# Substitutions at the interface between a minibinder and a Pseudomonas mendocina tail assembly chaperone

The starting design was a 66-residue minibinder that laid two helices against a tail assembly chaperone from Pseudomonas mendocina. All structures and binding changes described here were predicted by a computational model, and none was measured.

Target: MSDLAASQPVTVGSGAAARQILVYELTPVEYRKILIGTTSLAEEADAETIARYQLDQVLLGEVSLSDLALFVRLPVSELEMLPPTQLRKLLAKAKELNPDFFAALVRLATHQSEP

Starting design: HPNETERERKKREKREAMREYIRTYVRLRALLRAGPAAGNEEEIARLRRLSNEQGARAYNMALALQ

Here is the predicted structure of the unmutated complex.
């Protein structure tokens, strides 16, 4: 594994369609994108954007598909083609590789939600 | 003369619904990210239901504006 970014493969799909997707430790730039950009769901969001966030919440909960895309270094459009069970496999591996990052997100999110 | 059209009122009400939804969404994500050791299962279930309701309301309001 690289000293700069550890990664581990996750097999998605089944049978002959199975493929491996690498899941990575996040870089500091990616940390900041998730930590700062999680408020990109703006009050002016259109229906399509709202529907995507609702769907991401149902499928993943903890992160958006955009966030997950950073963990796997793939465009969101590729992740949108995967079934929910496969997306959850990727998220589980992301949490395994980035435990301190997920713990830190709790603290920052609670500050953003304060009254 | 009117200071706010019906469309402007709908946009304002939709933004207000969005603020509620965003607040719930962010809190729910925070609890989910804390993981199973946090003991937040009841609150997570409550926030999931609330987030679904608020998101659906905001979605319908946004649709009405298109």
């Amino acid at each position: 594994m690289s000293d700069l970014a550890a990664s581990q493969p996750v097999t998605v799909g089944s049978g002959a369609a199975a493929r491996q997707i690498l899941v990575y430790e996040l870089t500091p730039v990616e940390y900041r994108k998730i930590l700062i950009g999680t408020t990109s769901l703006a009050e002016e969001a259109d229906a399509e954007t709202i529907a995507r966030y609702q769907l991401d919440q149902v499928l993943l909960g903890e992160v958006s598909l955009s966030d997950l895309a950073l963990f796997v270094r793939l465009p969101v459009s590729e992740l949108e083609m995967l079934p929910p069970t496969q997306l959850r496999k990727l998220l589980a591996k992301a949490k395994e590789l980035n435990p301190d990052f997920f713990a830190a997100l709790v603290r920052l999110a609670t500050h953003q939600s304060e009254p | 003369h009117p200071n706010e059209t019906e469309r402007e009122r709908k946009k304002r009400e939709k933004r207000e619904a969005m603020r509620e939804y965003i607040r719930t969404y962010v809190r729910l994500r925070a609890l989910l990210r804390a993981g199973p050791a946090a003991g937040n299962e009841e609150e997570i279930a409550r926030l999931r239901r609330l987030s679904n309701e608020q998101g659906a309301r905001a979605y319908n309001m946004a649709l009405a504006l298109q």

The first helix ran from the target loop holding Leu41 and Glu43, past Tyr53 and Gln57, to Glu62, Phe102, Leu105 and Val106. The second met the target's Ala47, Ala51 and Gln57. Each design was built on, and compared with, the best one so far, called the reference.

## 1. R33I

The binder's Arg33 lay against the target's Glu62, Phe102 and Leu105, hydrogen-bonded to the Glu62 backbone and formed a salt bridge with Asp67. Isoleucine was predicted to stabilize the complex greatly, and this design became the reference.

Ile33 gave up the polar bonds, kept the other contacts and added the target's Val106. A branched hydrocarbon probably suited this largely nonpolar patch better than a charged group, which is costly to strip of water.

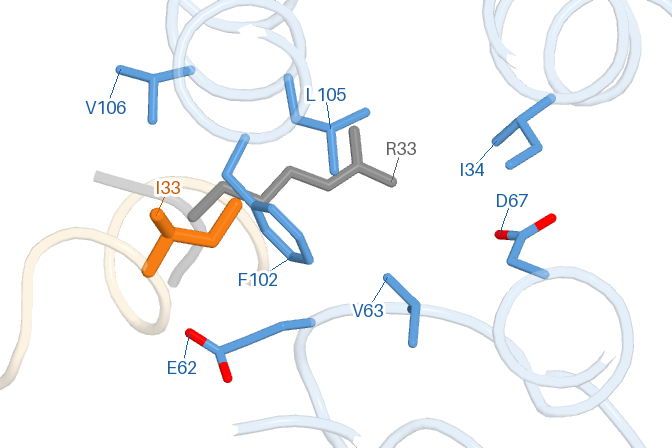
R33I near the target's Glu62, Asp67, Phe102, Leu105 and Val106, with the old side chain gray, the new one orange and target residues blue. Throughout, dashed lines are the polar contacts of just the one model drawn; the text follows the consensus of the predictions, so the two can differ.

## 2. Y25S, V26A and G55S

The binder's Tyr25 rested on the target's Tyr53 and Gln57, Val26 met Leu108 and Ala109, and Gly55 only grazed Ile50 and Gln54. Predicted binding was stronger with the three substitutions, and all were carried forward.

Ser25 hydrogen-bonded to the target's Gln57, Ala26 retained Ala109, and Ser55 met Gln54. The binder's Tyr21 also gained a hydrogen bond to Gln54, while Ser51 lost its bond to Gln57. Smaller side chains may have let the first helix settle closer, but no substitution could be credited alone.

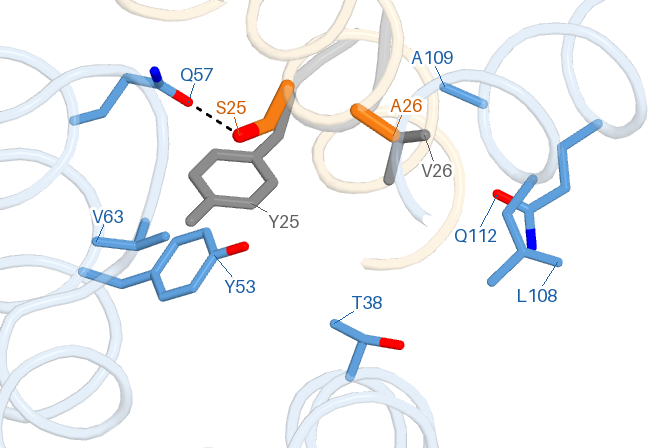
Y25S and V26A beside the target's Tyr53, Gln57, Leu108 and Ala109.

## 3. I33R

Arginine was restored at binder position 33, where isoleucine contacted the target's Glu62, Phe102, Leu105 and Val106. The reversal was predicted to be deleterious and was dropped.

Arg33 lost Leu105 and did not recover its original salt bridge, consistent with a nonpolar preference at this site.

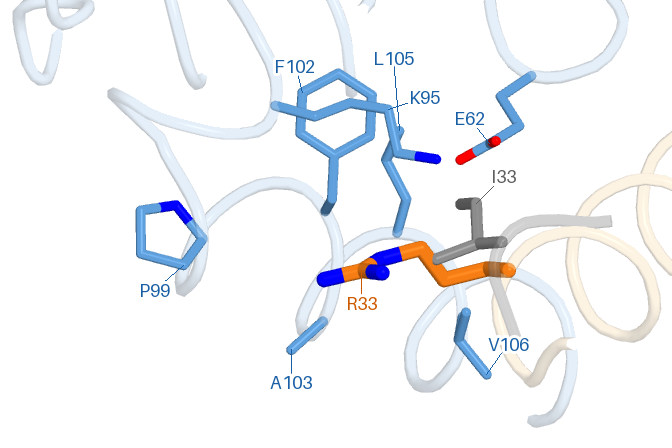
I33R among the target's Glu62, Phe102, Leu105 and Val106.

## 4. M18T, Y59F and L63Y

The binder's Met18 touched the target's Leu41, Ala42 and Ile50, Tyr59 covered Ala47 and Ala51, and Leu63 met Ala47. Together the substitutions were predicted to be neutral, so the reference stood.

Thr18 reached only Ala42, whereas Phe59 and Tyr63 kept their predecessors' partners. The binder's Ile22 gained the target's Tyr53. Losses and gains may have offset one another.

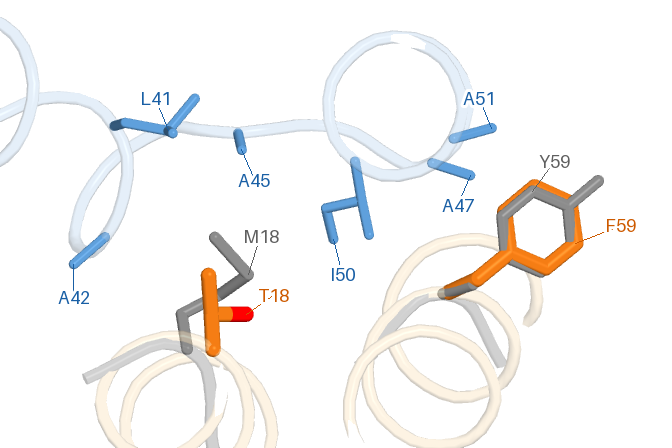
M18T and Y59F near the target's Leu41, Ala42, Ala47, Ile50 and Ala51.

## 5. K14Y

The binder's Lys14 donated a hydrogen bond to the backbone of the target's Ala45. With tyrosine, predicted binding was far weaker, and the design was discarded.

The model could not place this binder reliably, so no new contacts could be assigned. A rigid, uncharged ring may be a poor replacement for a flexible amine beside this acidic loop.

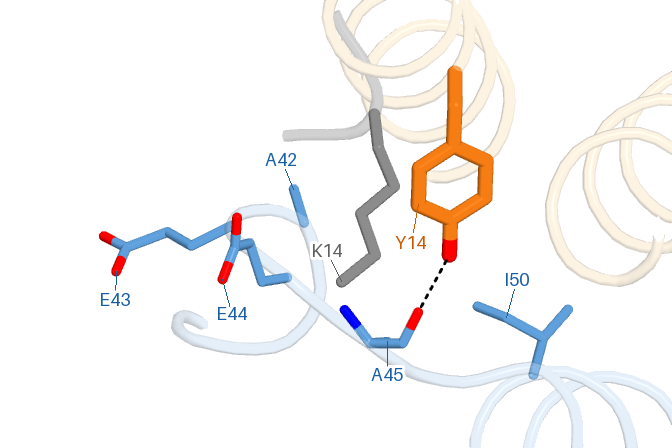
K14Y beside the target loop from Ala42 to Ala45.

## 6. A58V

Ala58, in the binder's second helix, contacted the target's Ile50. Valine was predicted to stabilize the complex and entered the reference.

Val58 kept the same partner, probably burying more of it with the added methyl groups. Contacts also shifted along the first helix, where Lys14, Met18 and Arg19 gained interactions with the target's Glu43 and Arg15 largely withdrew from it.

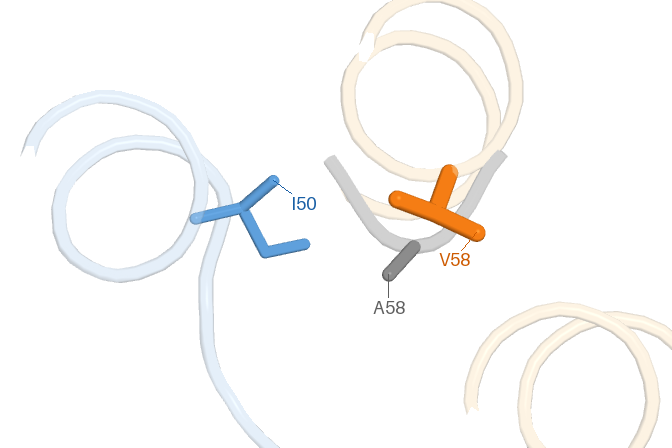
A58V next to the target's Ile50.

## 7. A26L

The binder's Ala26 now sat against the target's Ala109, Gln112 and Ser113. Leucine there was predicted to destabilize the complex and was not kept.

Leu26 lost Ser113, and the binder's Lys14, Met18 and Arg19 lost contacts with the target's Glu43. The extra bulk may have nudged the whole helix out of position.

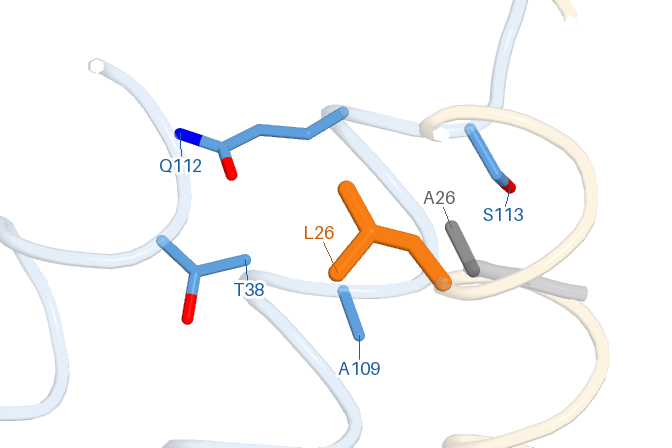
A26L facing the target's Ala109, Gln112 and Ser113.

## 8. I33S

Serine replaced the binder's Ile33, which lay against the target's Glu62, Phe102, Leu105 and Val106. The change was predicted to be strongly deleterious, and isoleucine stayed.

Ser33 hydrogen-bonded to Glu62 but left the nonpolar residues uncovered. Since serine and arginine both fared worse than isoleucine, the site appeared to reward hydrophobic filling, beyond the mere removal of a charge.

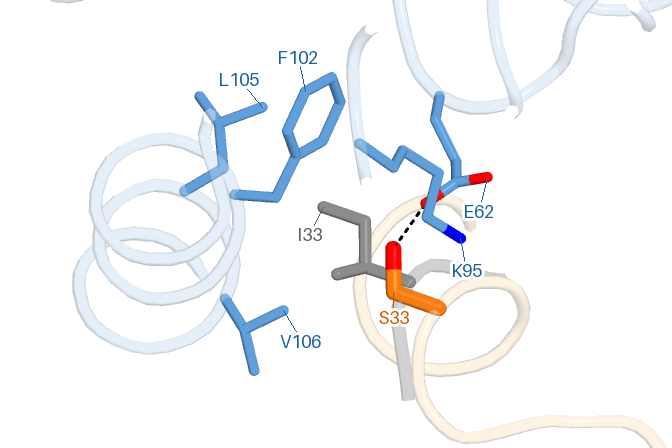
I33S near the target's Glu62, Phe102, Leu105 and Val106.

## 9. A30V

The binder's Ala30 made only glancing contact with the target's Val106, Ala109 and Thr110. Valine left predicted binding essentially unchanged and was not adopted.

Val30 settled against Ala109, and the binder's Arg29 gained the target's Leu105. There seemed to be room for a larger residue here, but little reward.

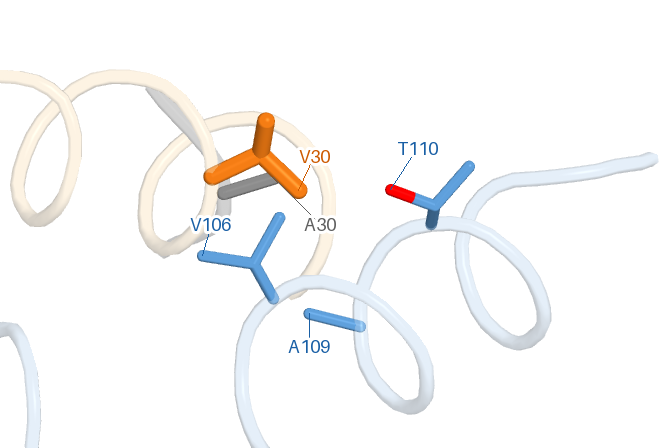
A30V opposite the target's Val106, Ala109 and Thr110.

## 10. A26K

Lysine was placed at binder position 26, where alanine touched the target's Ala109, Gln112 and Ser113. Predicted binding was weaker, and the reference was retained.

Lys26 lost Ala109. The binder's Arg29 also lost Ala109 and its hydrogen bond to Gln112, and Arg23 left Ser113. Because both a nonpolar and a charged replacement were unfavorable, size was the likely problem.

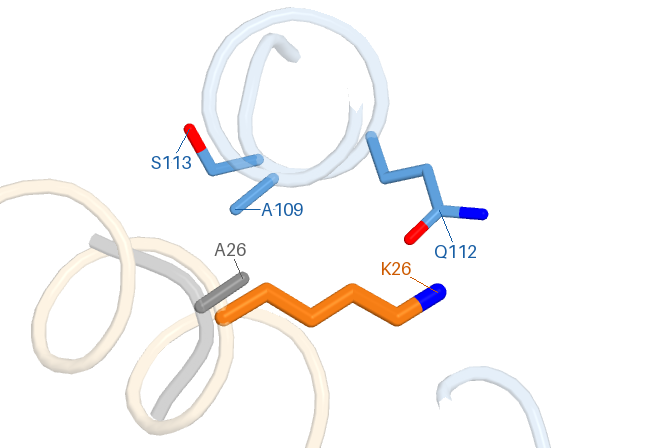
A26K facing the target's Ala109, Gln112 and Ser113.

## 11. E41P

Glu41, in the binder's second helix, had no consistent contact with the target. Proline was predicted to be neutral and was not carried forward.

Pro41 likewise stayed clear of the target. Proline often disrupts helices, but this position, early in the helix and away from the interface, apparently tolerated it.

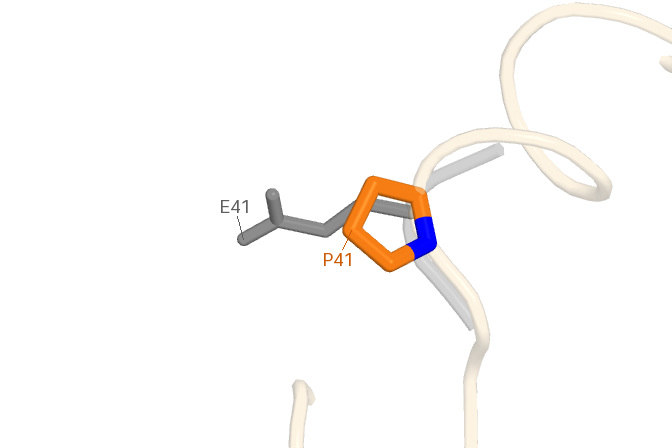
E41P, with no target residue close enough to be drawn.

## 12. R15S

The binder's Arg15 only brushed the target's Glu43. Serine neither strengthened nor weakened predicted binding appreciably, so arginine remained.

Ser15 formed a hydrogen bond to Glu43. Such a bond at the edge of an interface competes with water, which may explain the lack of gain.

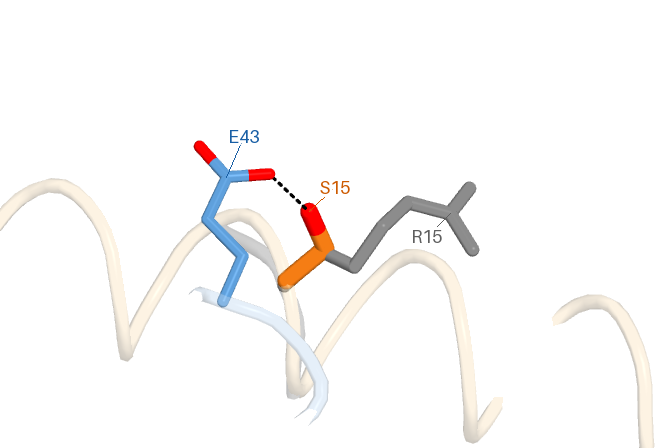
R15S next to the target's Glu43.

## 13. R19N, R29N and L32V

The binder's Arg19 formed a salt bridge with the target's Glu43. Arg29 hydrogen-bonded to Tyr53 and Gln112 while lying across Glu62 and Ala109, and Leu32 covered Gly61 and Glu62. The combination was predicted to destabilize the complex severely and was rejected.

Asn19 lost the salt bridge, although the binder's Arg15 formed one instead. Asn29 shifted its hydrogen bonds to the target's Gln57 and Gly61 backbone, and Val32 fell out of steady contact. The shorter side chains probably lacked reach, but their separate effects were unresolved.

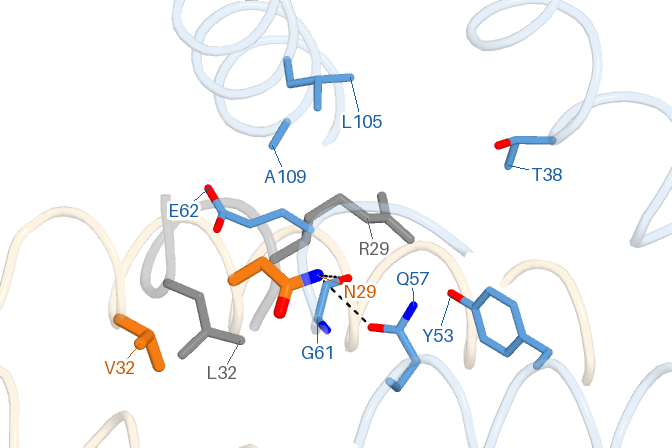
R29N and L32V near the target's Tyr53, Gln57, Gly61, Glu62 and Ala109.

## 14. I22V

The binder's Ile22 rested on the target's Leu41. Shortening it to valine was predicted to be neutral, and the reference did not change.

Val22 scarcely reached Leu41, suggesting that this contact contributed little.

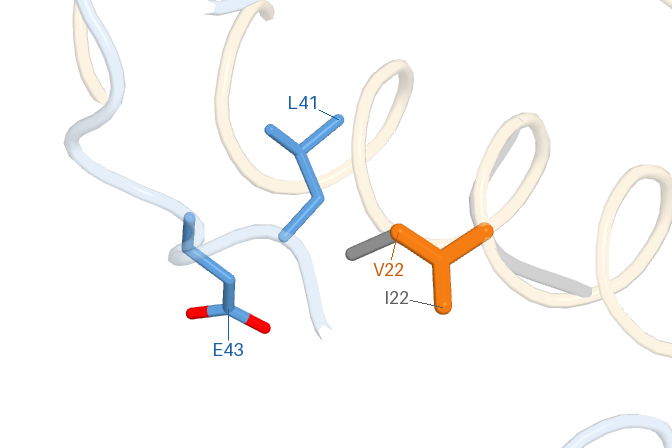
I22V beside the target's Leu41 and Glu43.

## 15. R27Q, S51N and Y59A

The binder's Arg27 skimmed the target's Ser113, Ser51 hydrogen-bonded to Gln57, and Tyr59 covered Ala47 and Ala51. Predicted binding was much weaker with these substitutions, and none was kept.

No dependable binding arrangement emerged, so contacts could not explain the result. Loss of the ring at position 59 was one plausible cause, since the neutral design with phenylalanine had preserved it, but Y59A was not tested alone.

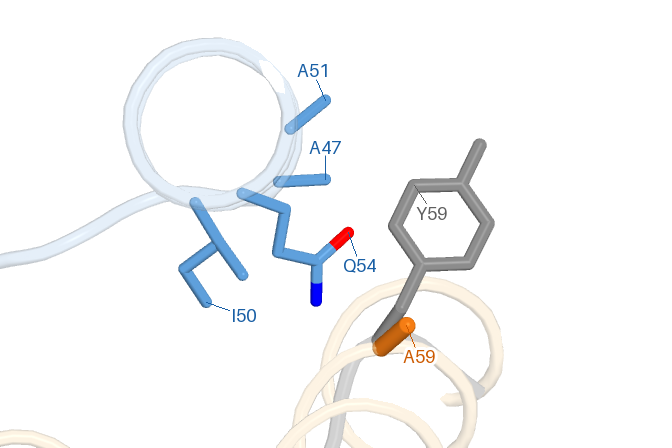
Y59A near the target's Ala47, Ile50, Ala51 and Gln54.

## 16. R29Q

The binder's Arg29 hydrogen-bonded to the target's Tyr53 and Gln112 and contacted Glu62 and Ala109. Glutamine was predicted to be neutral and was not adopted.

Gln29 traded those hydrogen bonds for one to the Glu62 backbone while still touching Glu62 and Ala109. The positive charge therefore seemed dispensable.

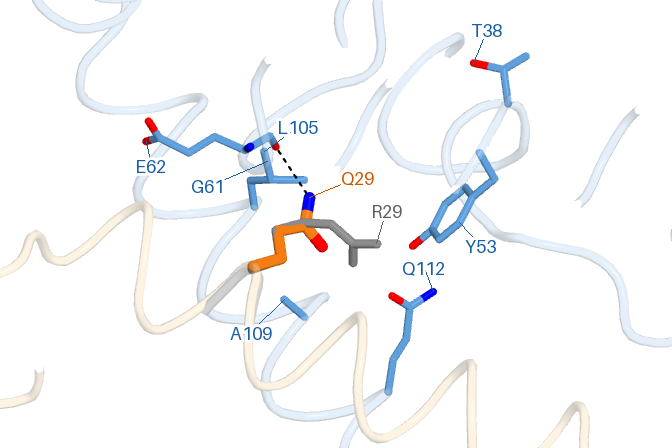
R29Q among the target's Tyr53, Glu62, Ala109 and Gln112.

## The final design and the target's preferences

The best design was design 6, carrying Y25S, V26A, R33I, G55S and A58V. Its interface was modelled with confidence, and its predicted binding was far stronger than that of the starting design.

Final design: HPNETERERKKREKREAMREYIRTSARLRALLIAGPAAGNEEEIARLRRLSNEQSARVYNMALALQ

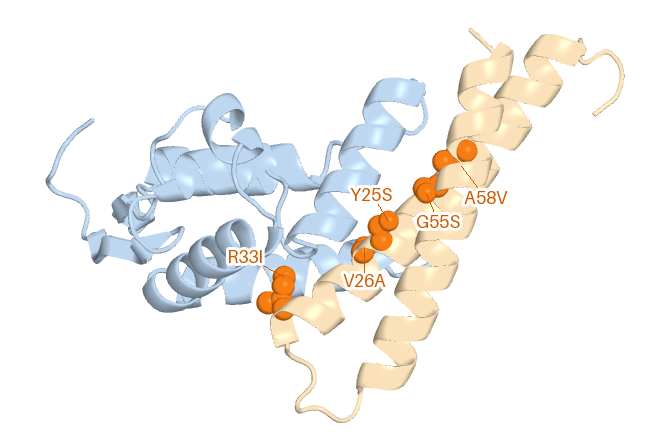
The final complex, with the target pale blue, the binder pale orange and side chains that differ from the start as orange spheres.

The predictions favored branched hydrophobic residues at two binder positions: isoleucine at 33, against the target's Phe102, Leu105 and Val106, and valine at 58, against Ile50. They favored a small residue at 26, facing the target's Ala109, Gln112 and Ser113, and lysine at 14, bonding to the backbone of the Glu43 loop.

Evidence from combined substitutions was less specific. It supported serines at binder positions 25 and 55, near the target's Gln57 and Gln54, and retention of the binder's Arg19, Leu32 and an aromatic ring at 59. Binder positions 15, 22, 29, 30 and 41 each tolerated a single substitution without predicted gain.

The predictions argued against polar or charged residues at binder position 33, bulk at 26, tyrosine at 14, and shortening 19, 29 and 32 together.